Mutations in an antibody Fv modelled against ribosomal protein mL49

The target is large ribosomal subunit protein mL49 of Choanephora cucurbitarum, possibly a single domain of it: MLRHIAQSTFQSTKRFYSTPAYTISRTTNKGLPVYSEYKNGNTRLLTIIRRIQGDSNALAKDLVNDFPEAVVQVKPTTKHVVIKGNHVNEIKEWLISKGF

The starting binder is an antibody Fv: VH: EVQLQESGPGLAKPSQTLSLTCSVTGSSSSLQKWNWIRKFPGNKLEYMGYITYSGDTYYNPSLKSQISITRDTSKNHYYLQLNSVTTEDTATYYCARHDMKRAILDVWGTGTTVTVSS VL: DIVLTQSPASLPVSLGQRATISCRASKSLSLNGKNLLHWYQQKPGQPPKPLIYLASRLQSGVPARFSGSGSGTDFTLNIHPVEEEDAATYYCQHTVDLPRTFGGGTKLEIK

The target site comprises helical residues Val64 to Asp66, Asn89, Glu90 and Glu93, loop residues Phe67 to Ala70, Asn86 and His87, and strand residue Val71. It mixes acidic side chains with nonpolar patches. Numbering is sequential along each chain, rather than by an antibody convention. None of these binders has been made or assayed, and all structures and outcomes are computed.

1. Light-chain Thr95 to Ile ranks far worse than the starting design. The threonine, in CDR-L3, rests against the target's Glu69, whereas the mutant cannot be placed with confidence. A larger side chain with no hydroxyl probably sits poorly beside that carboxylate.

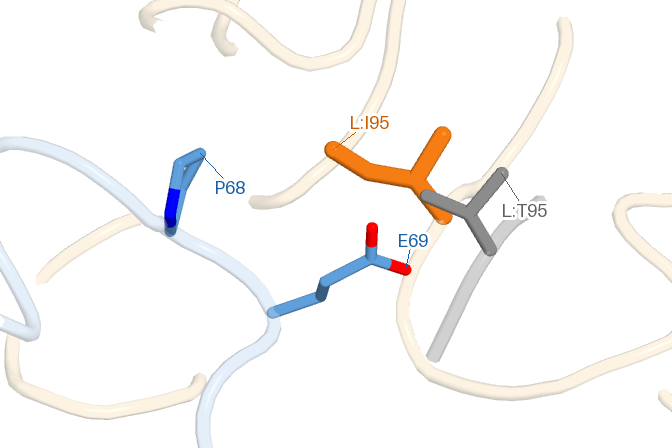
Light-chain Thr95 to Ile near target Pro68 and Glu69, with old side chains gray, new ones orange and target residues blue. In every panel, a dashed line is a polar contact in that particular model; the text follows the consensus of the predictions, so the two can differ.

2. Heavy-chain Ala103 to Ser, with light-chain Asn32 to Asp and Arg100 to Val, is predicted to diminish binding. The pose shifts, and the serine adds hydrogen bonding to target Glu69, but the valine gives up the arginine's salt bridge to it. The aspartate lies against target Val71, abandoning the asparagine's contact with Val64 and hydrogen bonds to the Pro68 and Ala70 backbone. Making the binder more negative may be costly at an acidic site.

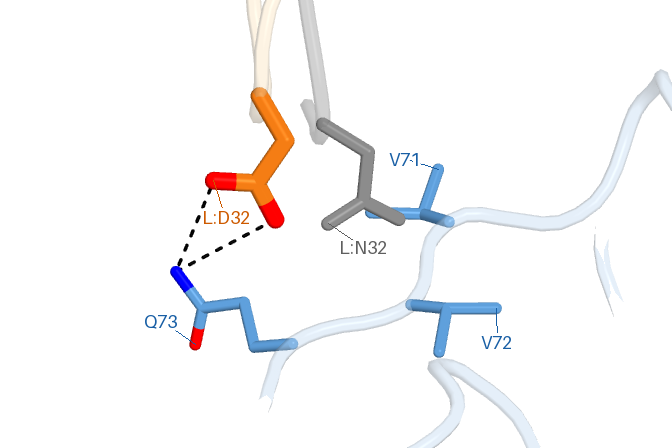
Light-chain Asn32 to Asp near target Val71, Val72 and Gln73, with the old binder superimposed on the new pose.

3. Combining heavy-chain Asp56 to Ser, His98 to Gly and Ala103 to Val comes out behind in the prediction. The serine preserves a hydrogen bond to target Asn86, and the valine touches Pro68 as well as Glu69. Glycine, however, forfeits the histidine's hydrogen bond to Glu69 and may loosen CDR-H3, which could outweigh the added packing.

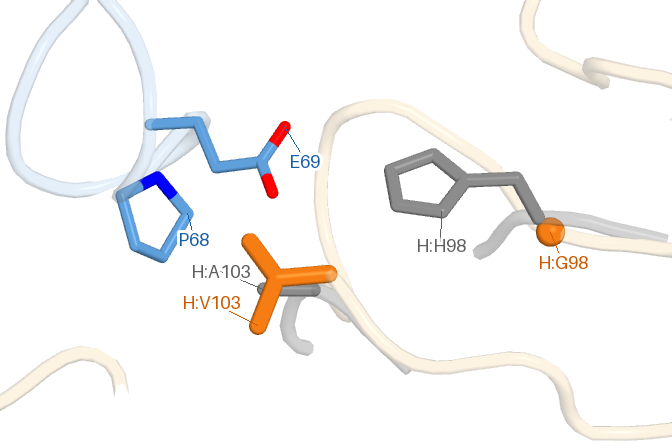
Heavy-chain Ala103 to Val and His98 to Gly beside target Pro68 and Glu69.

4. With heavy-chain Lys33 to Tyr, Thr52 to Arg and Met100 to Tyr, predicted affinity increases, and this mutant becomes the best design so far. In CDR-H2, where threonine had no lasting contact, the longer arginine hydrogen-bonds to target His87 and the Asn86 backbone. Heavy-chain Tyr100 lies against target Asp66 and Phe67, where methionine met Phe67 and Glu90, while heavy-chain Tyr33 only grazes the target. Heavy-chain Lys101 gains a salt bridge to target Asp66, although light-chain Lys34 loses its bond to the Val64 backbone. Longer polar reach and aromatic packing are plausible causes, but the credit cannot be divided.

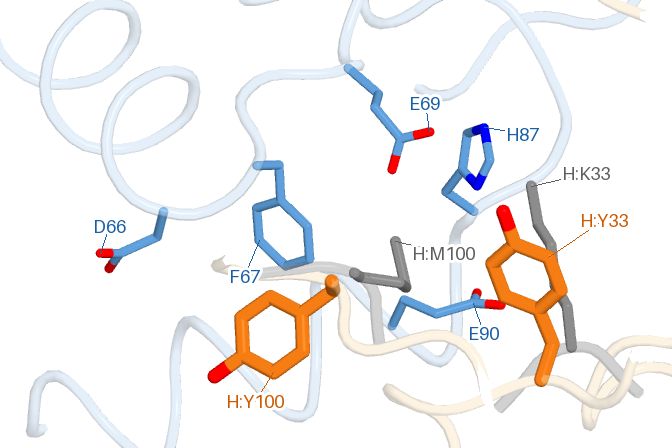
Heavy-chain Met100 to Tyr and Lys33 to Tyr with target Asp66, Phe67, Glu69, His87 and Glu90.

5. Heavy-chain Leu31 to His, Lys101 to Pro and Ala103 to Asn together are far inferior by the score. No reliable pose emerges. The mutant replaces a leucine packed against target Phe67, Glu90 and Glu93, removes the charge paired with Asp66, and enlarges a small residue beside Glu69. Proline may also distort CDR-H3.

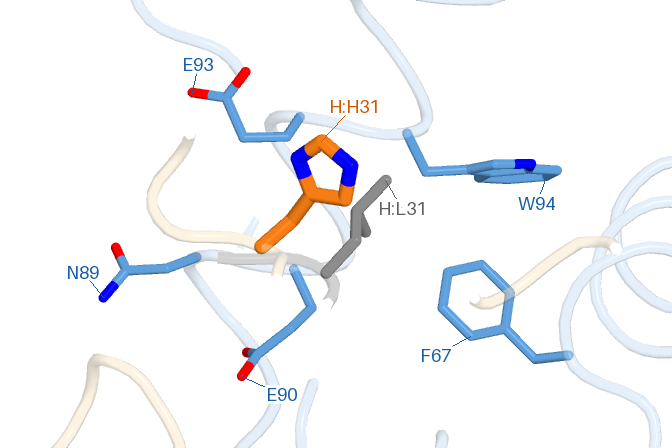
Heavy-chain Leu31 to His among target Phe67, Asn89, Glu90, Glu93 and Trp94.

6. A mutant carrying heavy-chain Tyr100 to Asp with light-chain Asn32 to Gly and Leu36 to Phe falls far behind in the prediction. Its placement is uncertain, so only the old contacts offer clues. Aspartate puts negative charge where a ring met target Asp66 and Phe67, glycine removes the amide that faced the target backbone, and phenylalanine may crowd Pro68 and Glu69.

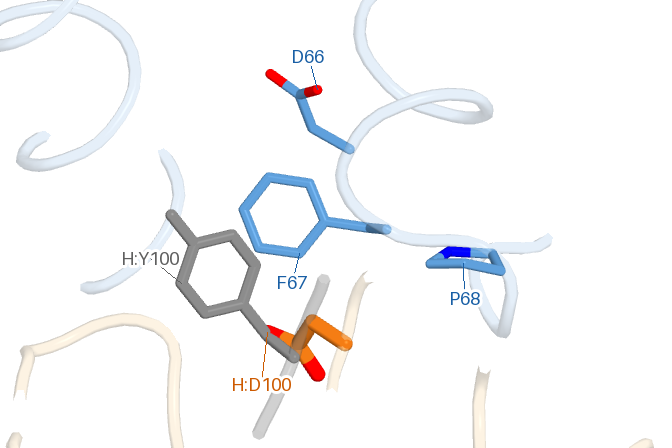
Heavy-chain Tyr100 to Asp near target Asp66, Phe67 and Pro68.

7. Light-chain Thr95 to Ser leaves predicted affinity essentially unchanged, and threonine is retained. Serine still touches target Glu69 and also hydrogen-bonds to it. Set beside the isoleucine result, this suggests that a small hydroxyl-bearing residue suits the position, with or without threonine's methyl group.

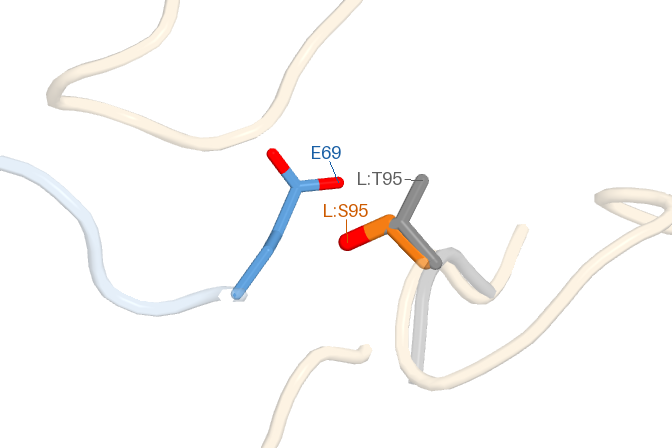
Light-chain Thr95 to Ser beside target Glu69.

8. Heavy-chain Leu31 to Val is predicted to diminish binding sharply. The leucine in CDR-H1 spans target Phe67, Glu90 and Glu93, but valine yields no dependable pose. Both are hydrophobic, so shape probably matters: valine is shorter and branches closer to the backbone.

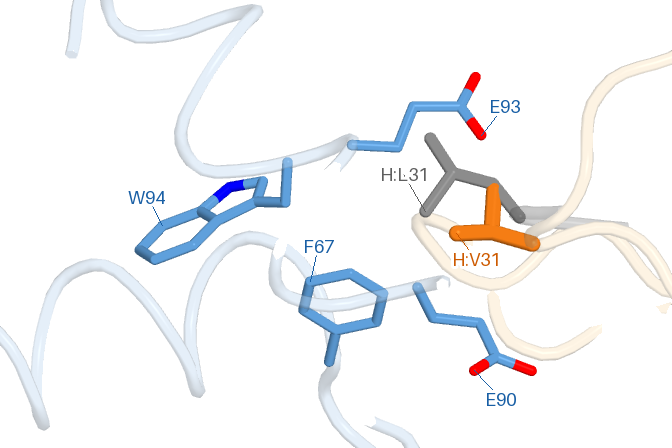
Heavy-chain Leu31 to Val near target Phe67, Glu90, Glu93 and Trp94, with the mutant overlaid on the earlier pose.

9. Heavy-chain Tyr100 to Phe, joined by light-chain Leu31 to Ile and Asn32 to Asp, ranks much worse. The complex is again poorly defined. The ring beside target Phe67 loses its hydroxyl, and the side chain on Glu69 changes its branching. Aspartate cannot donate hydrogen bonds as asparagine can, a possible handicap against the Pro68 and Ala70 backbone.

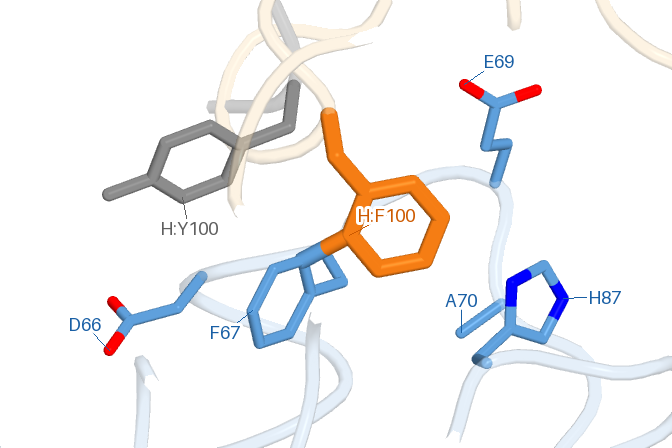
Heavy-chain Tyr100 to Phe with target Asp66, Phe67, Glu69, Ala70 and His87.

10. Predicted affinity decreases steeply with heavy-chain Ser30 to Lys and Tyr100 to Phe plus light-chain Thr95 to Lys. The binder adopts another pose, in which the phenylalanine touches target Trp94 as well as Asp66 and Phe67. Neither lysine engages the target, so the serine's hydrogen bonds to Asn89 and Glu93 and the threonine's contact with Glu69 disappear. Positive charge alone seems insufficient where a compact residue fitted.

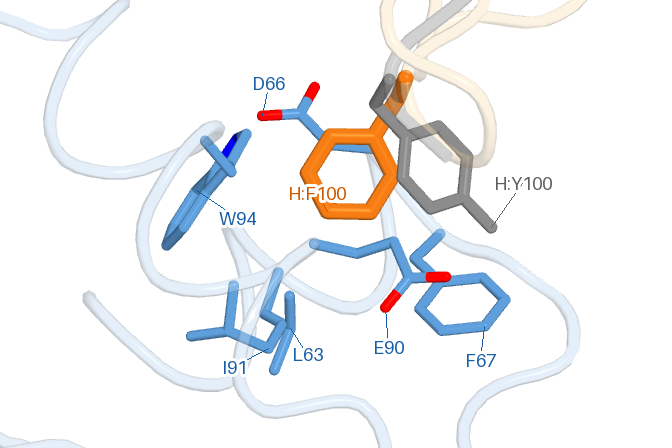
Heavy-chain Tyr100 to Phe near target Asp66, Phe67 and Trp94, with the old binder superimposed on the new pose.

11. Heavy-chain Asp99 to Val is predicted to boost binding and is carried forward in the best design so far. Neither residue makes steady contact with the target. Next door, heavy-chain Tyr100 leaves target Asp66 to pack against and hydrogen-bond with Glu90, which heavy-chain Ser30 now also touches. The effect appears indirect, perhaps through a reshaped CDR-H3 or less repulsion from the acidic surface.

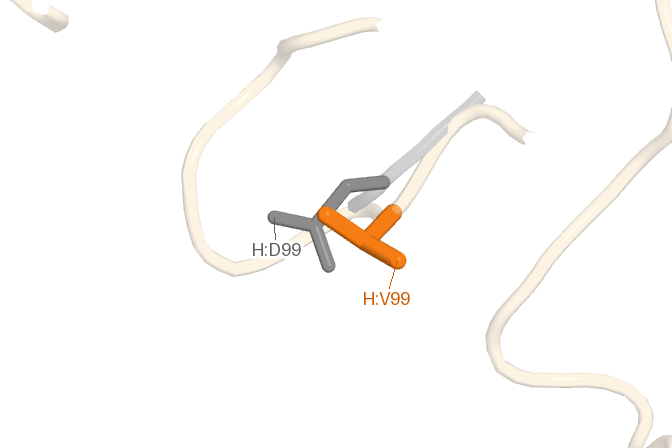
Heavy-chain Asp99 to Val, with no target residue near enough to be drawn.

12. Heavy-chain Ser30 to His, Arg52 to Lys and Lys101 to Tyr together rank about level with the best design so far, and are not adopted. The lysine reproduces the arginine's hydrogen bonds to target Asn86 and His87, and the salt bridge that the arginine by now makes with Glu90. The histidine packs along Asn89, Glu90 and Glu93 but loses the serine's side-chain hydrogen bonding. The tyrosine touches Asp66 without a salt bridge. These positions appear tolerant, although gains and losses could be cancelling.

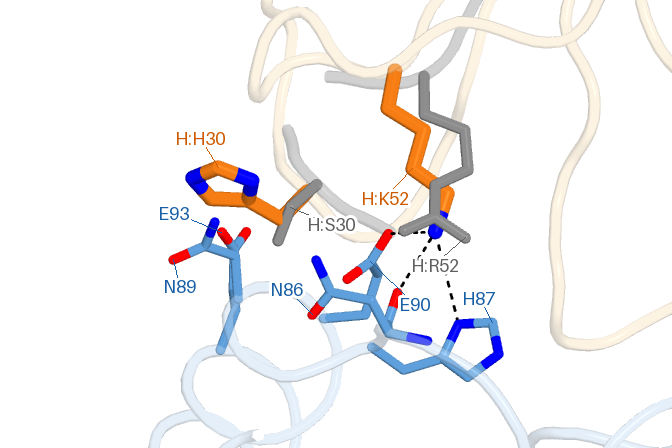
Heavy-chain Ser30 to His and Arg52 to Lys with target Asn86, His87, Asn89, Glu90 and Glu93.

13. The combination of heavy-chain Asp56 to Val and Tyr58 to Glu with light-chain Lys34 to Phe is greatly inferior by the score. Neither heavy-chain position holds the target before or after. The phenylalanine trades the lysine's hydrogen bond to target Asn65 for packing on Pro68, while heavy-chain His98 and Tyr100 lose their bonds to Glu69 and Glu90. Removing a lysine near this acidic site may contribute.

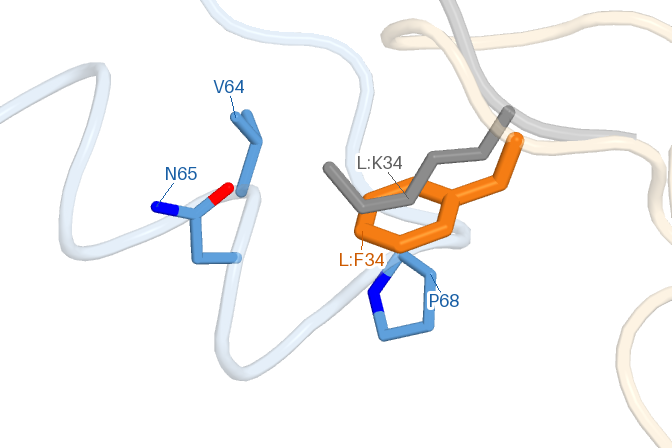
Light-chain Lys34 to Phe near target Val64, Asn65 and Pro68.

14. Heavy-chain Ser29 to Arg, Leu31 to Gln and Tyr100 to Asp come out far behind in the prediction. No trustworthy pose is found. The serine had hydrogen-bonded to target Glu93, and the leucine and tyrosine both covered Phe67 and Glu90. Polar replacements probably serve Phe67 poorly, and aspartate may repel Glu90.

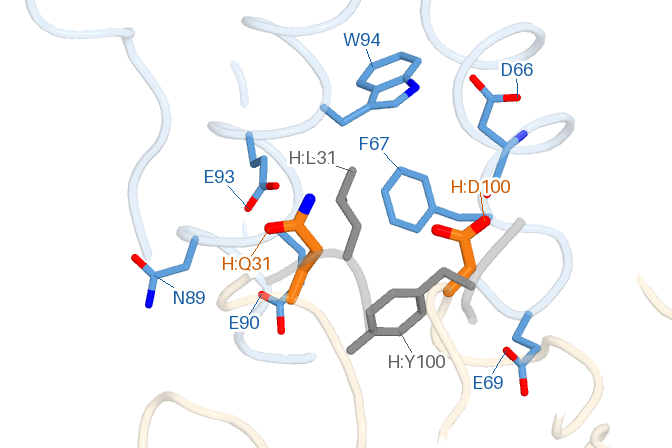
Heavy-chain Tyr100 to Asp and Leu31 to Gln near target Phe67, Glu90 and Glu93, with the mutant overlaid on the earlier pose.

15. A mutant with heavy-chain Ser29 to Phe and Ala103 to Gly and light-chain Thr95 to Ile ranks far worse. The phenylalanine drops the serine's bond to target Glu93, and neighbouring heavy-chain Ser30 releases Asn89 and Glu90. Glycine only brushes Glu69, against which alanine packed. Isoleucine does touch Glu69 here, but its earlier result alone suggests that it shares in the decline.

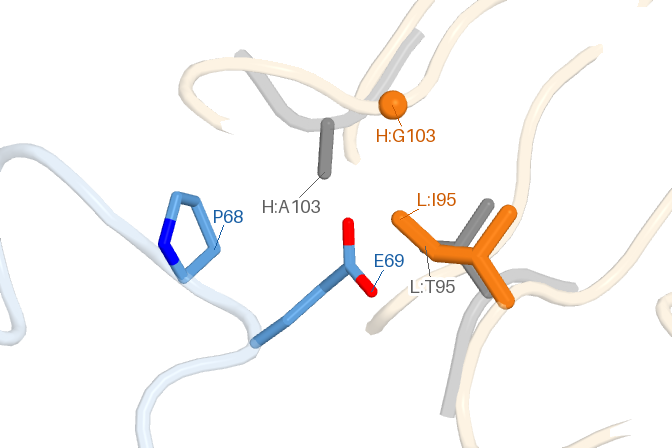
Heavy-chain Ala103 to Gly and light-chain Thr95 to Ile beside target Pro68 and Glu69.

16. For heavy-chain Tyr100 to Phe with light-chain Lys34 to Arg and Thr95 to Ser, predicted affinity decreases greatly. The arginine keeps the hydrogen bond to target Asn65, and the serine forms one with Glu69. The phenylalanine packs against Phe67, His87 and Glu90 but cannot hydrogen-bond to Glu90, while heavy-chain Ser29 and Ser30 lose their bonds to Glu93 and Asn89, respectively. The missing tyrosine hydroxyl is a reasonable suspect, though its removal is never examined alone.

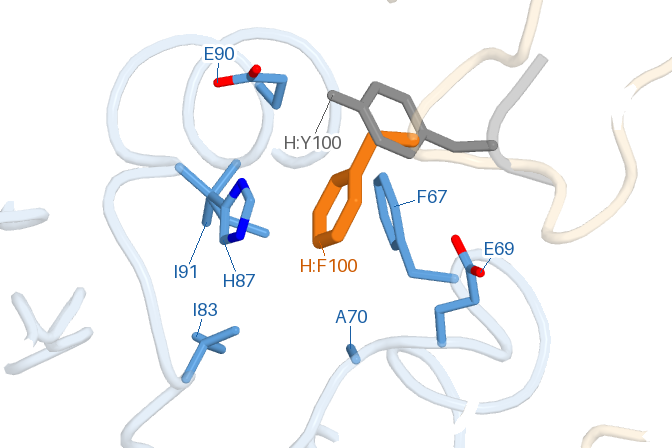
Heavy-chain Tyr100 to Phe among target Phe67, Glu69, His87 and Glu90.

The best design overall is mutant 11, which carries heavy-chain Lys33 to Tyr, Thr52 to Arg, Asp99 to Val and Met100 to Tyr. It ranks better than the start, with a moderately confident predicted interface: VH: EVQLQESGPGLAKPSQTLSLTCSVTGSSSSLQYWNWIRKFPGNKLEYMGYIRYSGDTYYNPSLKSQISITRDTSKNHYYLQLNSVTTEDTATYYCARHVYKRAILDVWGTGTTVTVSS VL: DIVLTQSPASLPVSLGQRATISCRASKSLSLNGKNLLHWYQQKPGQPPKPLIYLASRLQSGVPARFSGSGSGTDFTLNIHPVEEEDAATYYCQHTVDLPRTFGGGTKLEIK

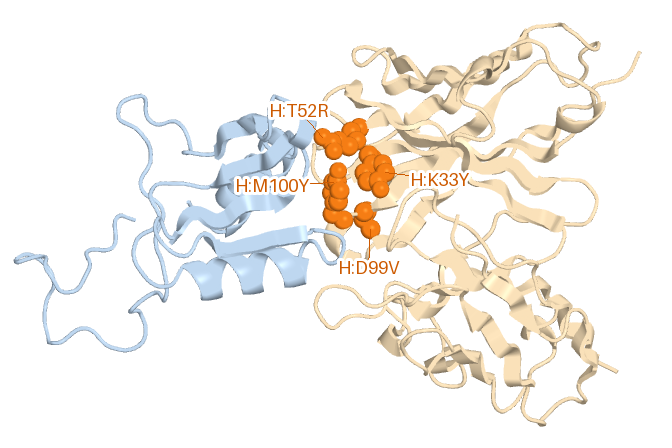
The final complex, with the target pale blue, the binder pale orange and the mutated side chains as orange spheres.

The predictions favor covering the target's Phe67 and Glu90 with leucine at heavy-chain position 31 and tyrosine at 100, supported by valine rather than aspartate at 99. They also favor a long basic side chain at heavy-chain 52, reaching target Asn86, His87 and Glu90, and are consistent with keeping heavy-chain Ser29 and Ser30 against the Asn89 to Glu93 stretch. Around target Glu69, the preferred designs retain heavy-chain His98 and Ala103, light-chain Arg100 and a small hydroxyl residue at light-chain 95, while light-chain Asn32 and Lys34 bond to the target nearby. The clearest changes to avoid are valine at heavy-chain 31 and isoleucine at light-chain 95. Added acidic residues at the interface and phenylalanine at heavy-chain 100 are also disfavored, though only on the evidence of combined mutations.